# Interface mutations in a minibinder against AF_0758

The target is the uncharacterized protein AF_0758 from *Archaeoglobus fulgidus*.

Target sequence: NTMTEDMKRSVMSQSLEQSFKKIQYIIHSVSFGEVPSQAVEIELQGGTLTLDKSDPEFIVAFVNYTETNPSNLPCGRVPNSVPLCINLSTGRLYTACTHTGYNFSACTLNHTIGKIVYRYKDWFLTLEAGSVFSKYSNQDYSKLLYEPRILYNATLSTPGKRFLVMTIPLLDGELSIGGSGRFRFVLNEGNSNVSLISVSNLGQDFNDAYVILRGTENKDAWCRFFERSGDVFNTTLDDTKTSYRRCSNSENAMASIKLSNVHEIIVIFRQVLFST

Starting binder sequence: SDRYEIRVRTNDPWLARLIALEINWLAYEMGYENTQVINGDEVRIRFRGDPDELEEFLDAIRYIAQHFAKRLAWNLGKPTPEITVTVHTEDS

Co-folded model of the target and the binder:
Amino acid sequence: NTMTEDMKRSVMSQSLEQSFKKIQYIIHSVSFGEVPSQAVEIELQGGTLTLDKSDPEFIVAFVNYTETNPSNLPCGRVPNSVPLCINLSTGRLYTACTHTGYNFSACTLNHTIGKIVYRYKDWFLTLEAGSVFSKYSNQDYSKLLYEPRILYNATLSTPGKRFLVMTIPLLDGELSIGGSGRFRFVLNEGNSNVSLISVSNLGQDFNDAYVILRGTENKDAWCRFFERSGDVFNTTLDDTKTSYRRCSNSENAMASIKLSNVHEIIVIFRQVLFST
Amino acid sequence: SDRYEIRVRTNDPWLARLIALEINWLAYEMGYENTQVINGDEVRIRFRGDPDELEEFLDAIRYIAQHFAKRLAWNLGKPTPEITVTVHTEDS
Repeated sequence: NTMTEDMKRSVMSQSLEQSFKKIQYIIHSVSFGEVPSQAVEIELQGGTLTLDKSDPEFIVAFVNYTETNPSNLPCGRVPNSVPLCINLSTGRLYTACTHTGYNFSACTLNHTIGKIVYRYKDWFLTLEAGSVFSKYSNQDYSKLLYEPRILYNATLSTPGKRFLVMTIPLLDGELSIGGSGRFRFVLNEGNSNVSLISVSNLGQDFNDAYVILRGTENKDAWCRFFERSGDVFNTTLDDTKTSYRRCSNSENAMASIKLSNVHEIIVIFRQVLFST
Repeated sequence: SDRYEIRVRTNDPWLARLIALEINWLAYEMGYENTQVINGDEVRIRFRGDPDELEEFLDAIRYIAQHFAKRLAWNLGKPTPEITVTVHTEDS
């Protein structure tokens, strides 16, 4: 083989990135019932591909800044939500609010959504929350390769109202393969239908909604994606400032976005099962 | 290039929003600009392109309406949708 090592890595990365695009498509197809099951063949080219079910965690929180007892919130308006205290700096959830800074009562929806990770030497490809990221271990940022299924710019017929629609696959099952050669695994629709959550007319009960991805290695890429998203992911602005980051910084590998004046949020969580 | 409005009427407002999400992703993948307005059970999509591009986009939208939407409704325990796709020129 006369190819240089750099050329070999470039060809390998393009091949693996295309395989992850295919996996992204298949996850969507299986999640929403186009097919109940689909096999994937992949050449791993000396790397490993694993399912990590422990991270990240996806949280949607409907926050009331003044209520000190989460149990007093009208969480019946948020289907399947749990009244908890959220620390907006870390994304951590507690049963009671303390009077320490960033802790607020919220109606919360959270799931550990999992990720698949391909690793070859210092290069990582990750699929999480329906998005694909590329990162090298010596970099402190990731590149978003293939975007999530999030709709944020459509306008309801009533001016000034905002909505967010997203579909989030929950990755479960078993996947741990590695080596050279061609490998096969199967994606199956899950046994549980993790529900359609539709919340509208949040008005007087909640001040803001937050979307939080906790335990991600790709927080800067998520934040850049959120910052491209326009008014739905609006930041809290000082009227005199010219620019700022809309996604909060956190020590805990977190990306979050505050959604002010949101009329409607629709989130679908659908389980997808990996098997070999 | 010409300007068109594609109208996708569903029989359920939540389905309209989910179809809008799927169509937005489709437009992204095909490289087409689109602007969407959702009014009740109807998605209105403003599209700019030539007639061949419109036909390609419409074919894909009709596929979503005929197959994806029905499977989504079935998986969520919702009634089988009746979905109408029409196209209008910008002159109205």

All structures and binding outcomes here are computed predictions, not experimental measurements.

## W25→Q

The mutation W25→Q makes a poorer predicted binder than the starting design. In the binder's first helix, W25 rests against target R149, and an aromatic ring is a natural partner for the flat, charged end of an arginine. Glutamine offers no such ring, which may be the problem, although the variant cannot be placed reliably on the target. The starting design remains the template, the best design so far, on which each new variant is built.

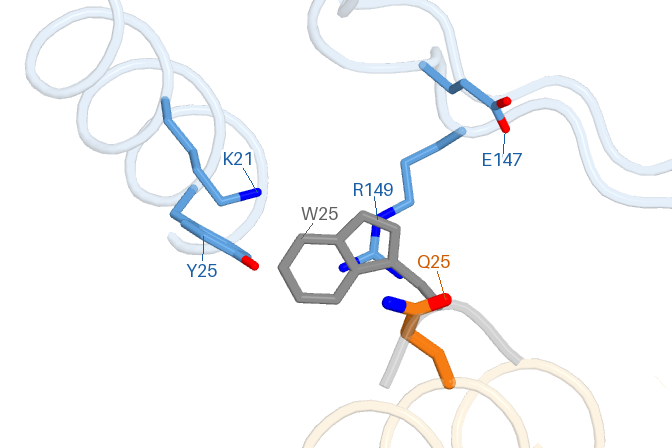
W25→Q near target K21, Y25, E147 and R149, with the old side chain in gray, the new one in orange and target residues in blue. Only one of the repeated predictions is pictured each time, with dashes for its possible hydrogen bonds; only those that persist from model to model count as bonds in the text.

## N39→Q

With N39→Q, the design is a poorer predicted binder. N39 lies on the binder's second strand, touching target S157. Glutamine keeps the amide and adds just one methylene group, yet the modelled binding position becomes uncertain. The contacts do not explain this, and the template is unchanged.

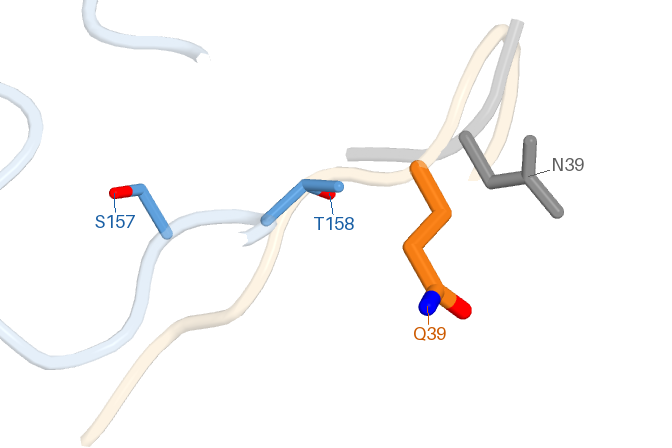
N39→Q beside target S157 and T158.

## N39→E

N39→E yields a better predicted binder and becomes the template. Glutamate touches target S157 as asparagine does, and binder V37 now meets that serine too. Since the similarly sized glutamine fares poorly, length alone is an unlikely explanation. The negative charge may help the strand settle, though no salt bridge appears at this position.

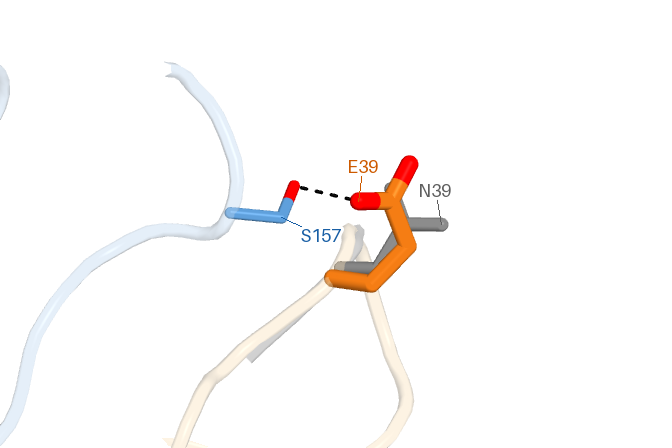
N39→E next to target S157.

## Q36→I + N75→F

Together, Q36→I + N75→F give a better predicted binder, and both are carried forward. On the binder's second strand, Q36 shares a backbone hydrogen bond with target T155, whereas I36 has a backbone hydrogen bond to target N153. In the second helix, N75 only grazes target E189 and R270, while F75 lies against target F32 and R270. Elsewhere, binder E22 loses its close packing with target H28.

Phenylalanine plausibly suits a site between an aromatic ring and an arginine, and β-branched isoleucine generally favors strands. Either mutation, or both, could account for the gain.

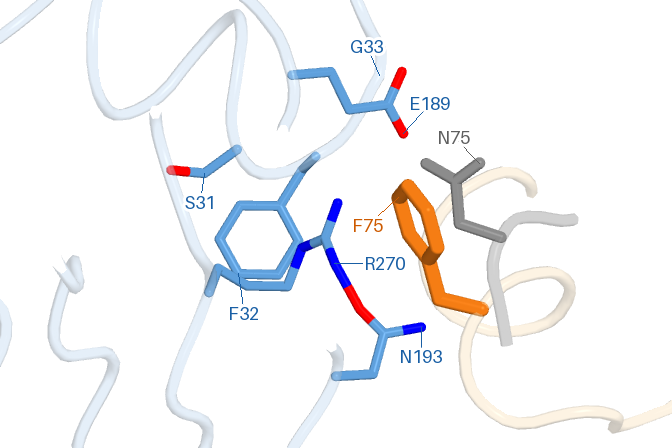
N75→F among target residues including F32, E189, N193 and R270.

## N24→E

The N24→E variant is a much poorer predicted binder. In the template, N24 of the first helix touches target L151; with glutamate, no dependable arrangement of the complex emerges. A charge beside a leucine may be costly if it sheds water without finding a partner. The template keeps N24.

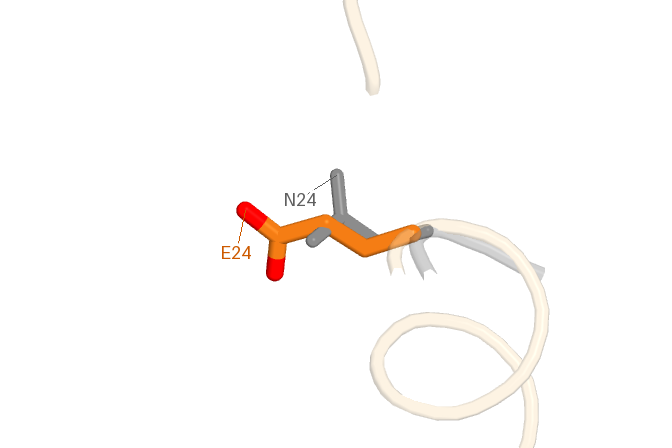
N24→E, with the old binder laid onto the new pose and no target residue near enough to draw.

## N24→L

N24→L also produces a much poorer predicted binder and is set aside. Leucine might seem a good match for target L151, the neighbor of binder N24, but the variant's position on the target is unresolved. With both a charged and a hydrophobic replacement faring badly, the neutral amide may be what matters here.

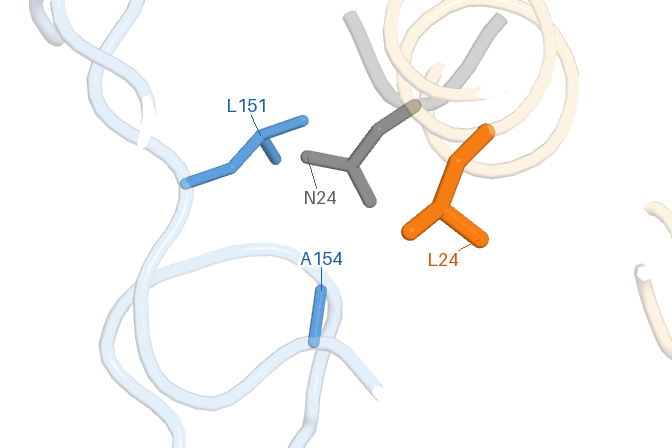
N24→L near target L151 and A154.

## R17→N + F75→N

Combining R17→N + F75→N leaves a far poorer predicted binder, and neither mutation is kept. In the template's first helix, R17 forms a salt bridge with target E264 and leans on I266, while binder F75 contacts target F32 and R270. Asparagine has neither arginine's charge and reach nor phenylalanine's broad surface, so both patches could suffer. The new complex is too uncertain to inspect, and the loss cannot be assigned to one mutation.

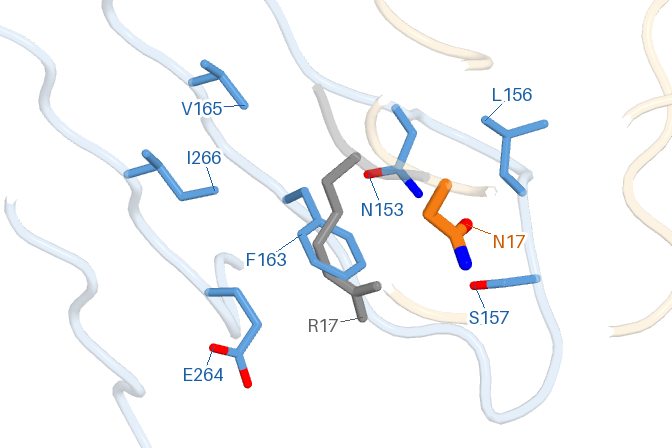
R17→N with target residues including F163, V165, E264 and I266.

## N24→Q

N24→Q makes a far better predicted binder and is adopted as the template. Where asparagine simply touches target L151, glutamine lies along L151, Y152 and N153 and hydrogen-bonds to the target backbone at I150, Y152 and N153.

The surroundings adjust as well. Binder A20 meets target L151, and binder N34 gains a backbone hydrogen bond to target N153. Binder E22 regains its packing with target H28 but gives up a salt bridge to target R149, and binder L72 loses contact with target F32.

The likely lesson is that this target loop needs both reach and a hydrogen-bond donor. Asparagine has the amide but is shorter, glutamate has the length but cannot ordinarily donate, and leucine's side chain cannot hydrogen-bond at all.

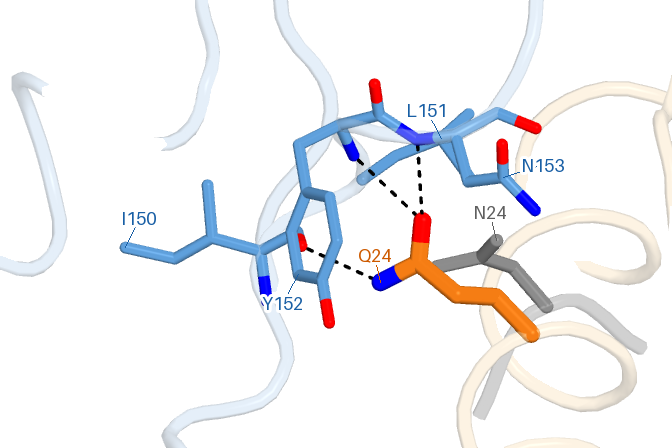
N24→Q alongside target I150, L151, Y152 and N153.

## W25→E

With W25→E, the result is a much poorer predicted binder, so the tryptophan stays. Its ring lies against target R149, and one might expect glutamate to pair with that arginine. Instead, the binder finds no convincing placement. As with glutamine, losing the ring is a plausible cause, and repulsion from nearby target E147 may add to it.

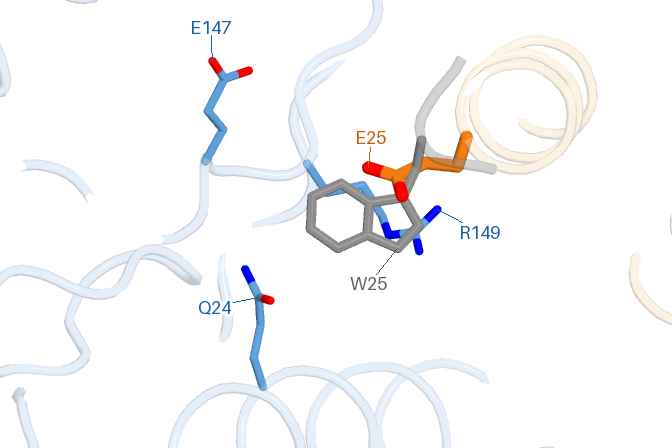
W25→E near target Q24, E147 and R149.

## F68→T

F68→T turns the template into a far poorer predicted binder and is dropped. From the binder's second helix, F68 spreads across target H28, S29, F32 and G33, where a target helix ends. Threonine is probably too small to cover this patch, and it is also less favorable in helices. Its own contacts cannot be read from so uncertain a model.

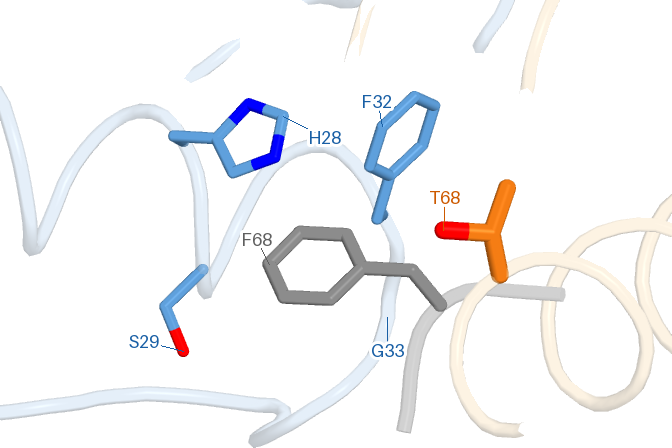
F68→T with target H28, S29, F32 and G33.

## W25→Y

The W25→Y variant is a better predicted binder and takes over as the template. Tyrosine preserves tryptophan's contact with target R149, adds one with target E147, and hydrogen-bonds to the target's Q24. Farther along the helix, binder Y28 gains hydrogen bonds to the target backbone at L145 and E147, and binder E29 settles against target K21.

Read with the glutamine and glutamate variants, this suggests that polarity alone is insufficient at binder position 25. An aromatic ring seems to be needed, with a hydroxyl at its tip a useful addition.

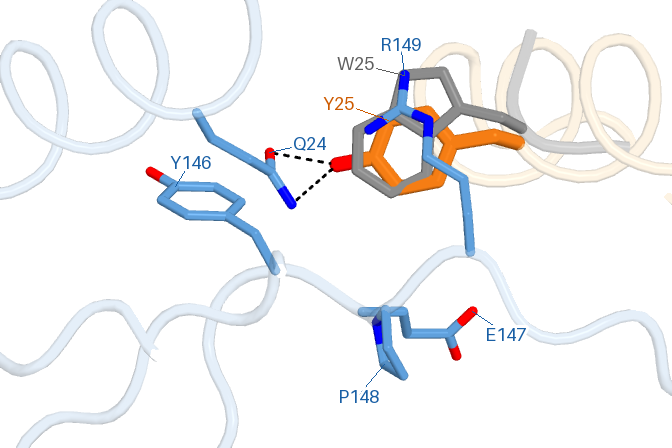
W25→Y amid target Q24, Y146, E147, P148 and R149.

## L21→Y

L21→Y gives a much poorer predicted binder, leaving the template as it is. L21, in the first helix, nestles among target R149, I150, L151, V165 and M166. This largely hydrophobic site probably lacks room for a rigid ring with a polar tip. That is an inference from leucine's surroundings, since the tyrosine variant has no trustworthy docking position.

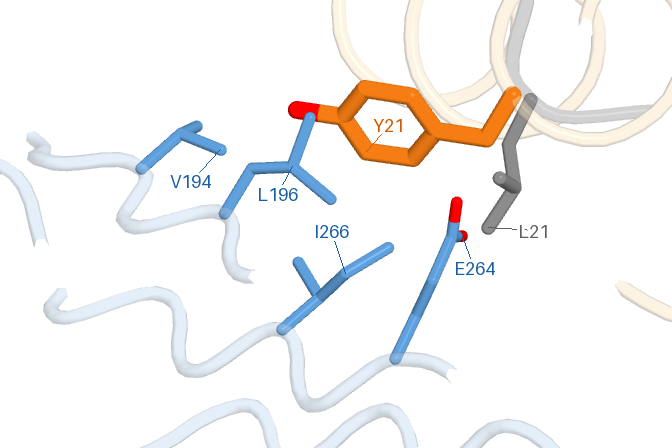
L21→Y, with the old binder laid onto the new pose, near target V194, L196, E264 and I266.

## A20→H

A20→H results in a far poorer predicted binder and is not retained. The methyl group of binder A20 touches target L151, one helical turn from binder Q24. Histidine's bulk could hold the helix away from this target loop, although the variant's geometry is too doubtful to confirm it.

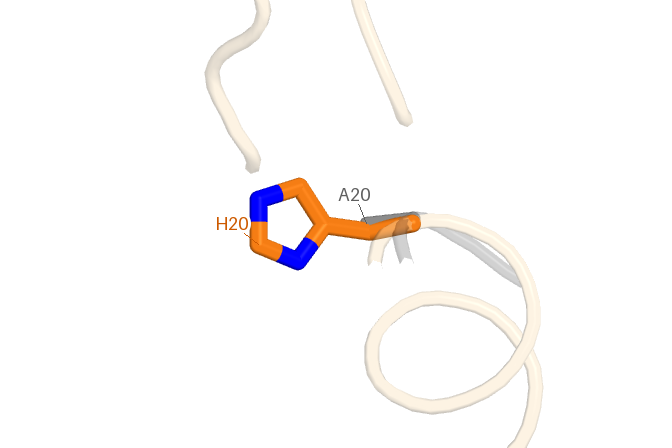
A20→H, with the old binder superimposed on the new pose and no target residue close enough to show.

## E22→Q

With E22→Q, the design is a much poorer predicted binder, and the template keeps its glutamate. E22, in the first helix, both touches and hydrogen-bonds to target H28. Glutamine has nearly the same shape, yet the complex is no longer modelled with confidence. This points to the carboxylate, perhaps because it accepts a hydrogen bond from histidine more strongly than an amide does.

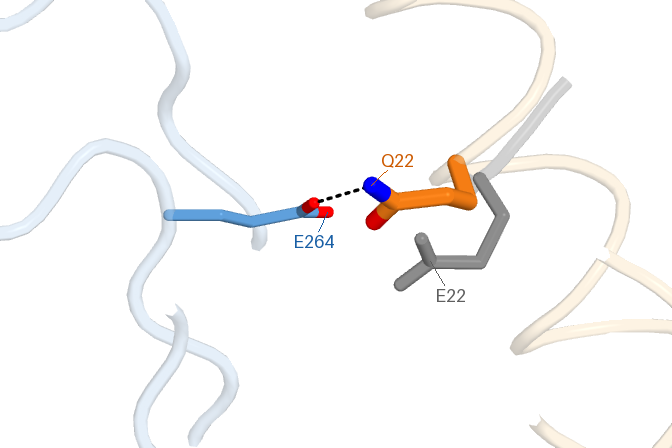
E22→Q, with the old binder laid onto the new pose and target E264 shown.

## The final design

The best design overall is the W25→Y template, which carries N24→Q + W25→Y + Q36→I + N39→E + N75→F. It is a far better predicted binder than the starting design, and its interface is modelled with confidence.

Final binder sequence: SDRYEIRVRTNDPWLARLIALEIQYLAYEMGYENTIVIEGDEVRIRFRGDPDELEEFLDAIRYIAQHFAKRLAWFLGKPTPEITVTVHTEDS

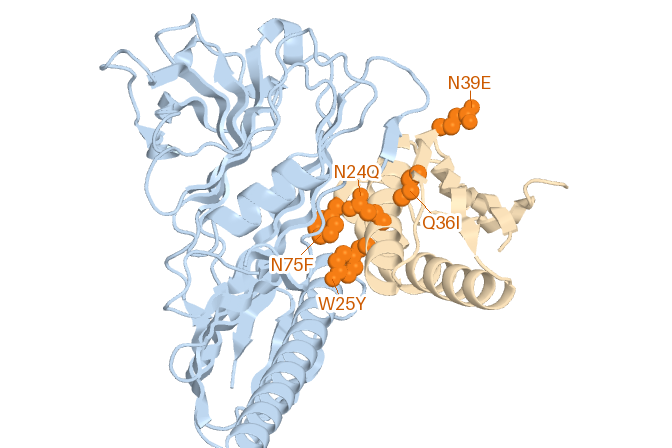
The whole final complex, with the target in pale blue, the binder in pale orange and side chains that differ from the start as orange spheres.

## What this target wants from a binder

On the binder's first helix, the predictions favor a close fit to the target loop around L151: a small residue at 20, leucine at 21, glutamine at 24 to reach the backbone, and an aromatic at 25, preferably tyrosine, against target R149. They also favor glutamate at 22 facing target H28. Binder R17 pairs with target E264, though its contribution is not tested alone.

On the second strand, binder I36 and I38 make backbone hydrogen bonds along target T155 to S157, and glutamate is preferred to either amide at binder position 39. On the second helix, the predictions favor phenylalanine against target F32, clearly at binder position 68 and tentatively at 75, which changes only in paired mutations.

The changes to avoid, by these predictions, are bulky rings at binder positions 20 and 21, glutamate or leucine at 24, loss of the ring at 25 or 68, and a neutral amide at 22.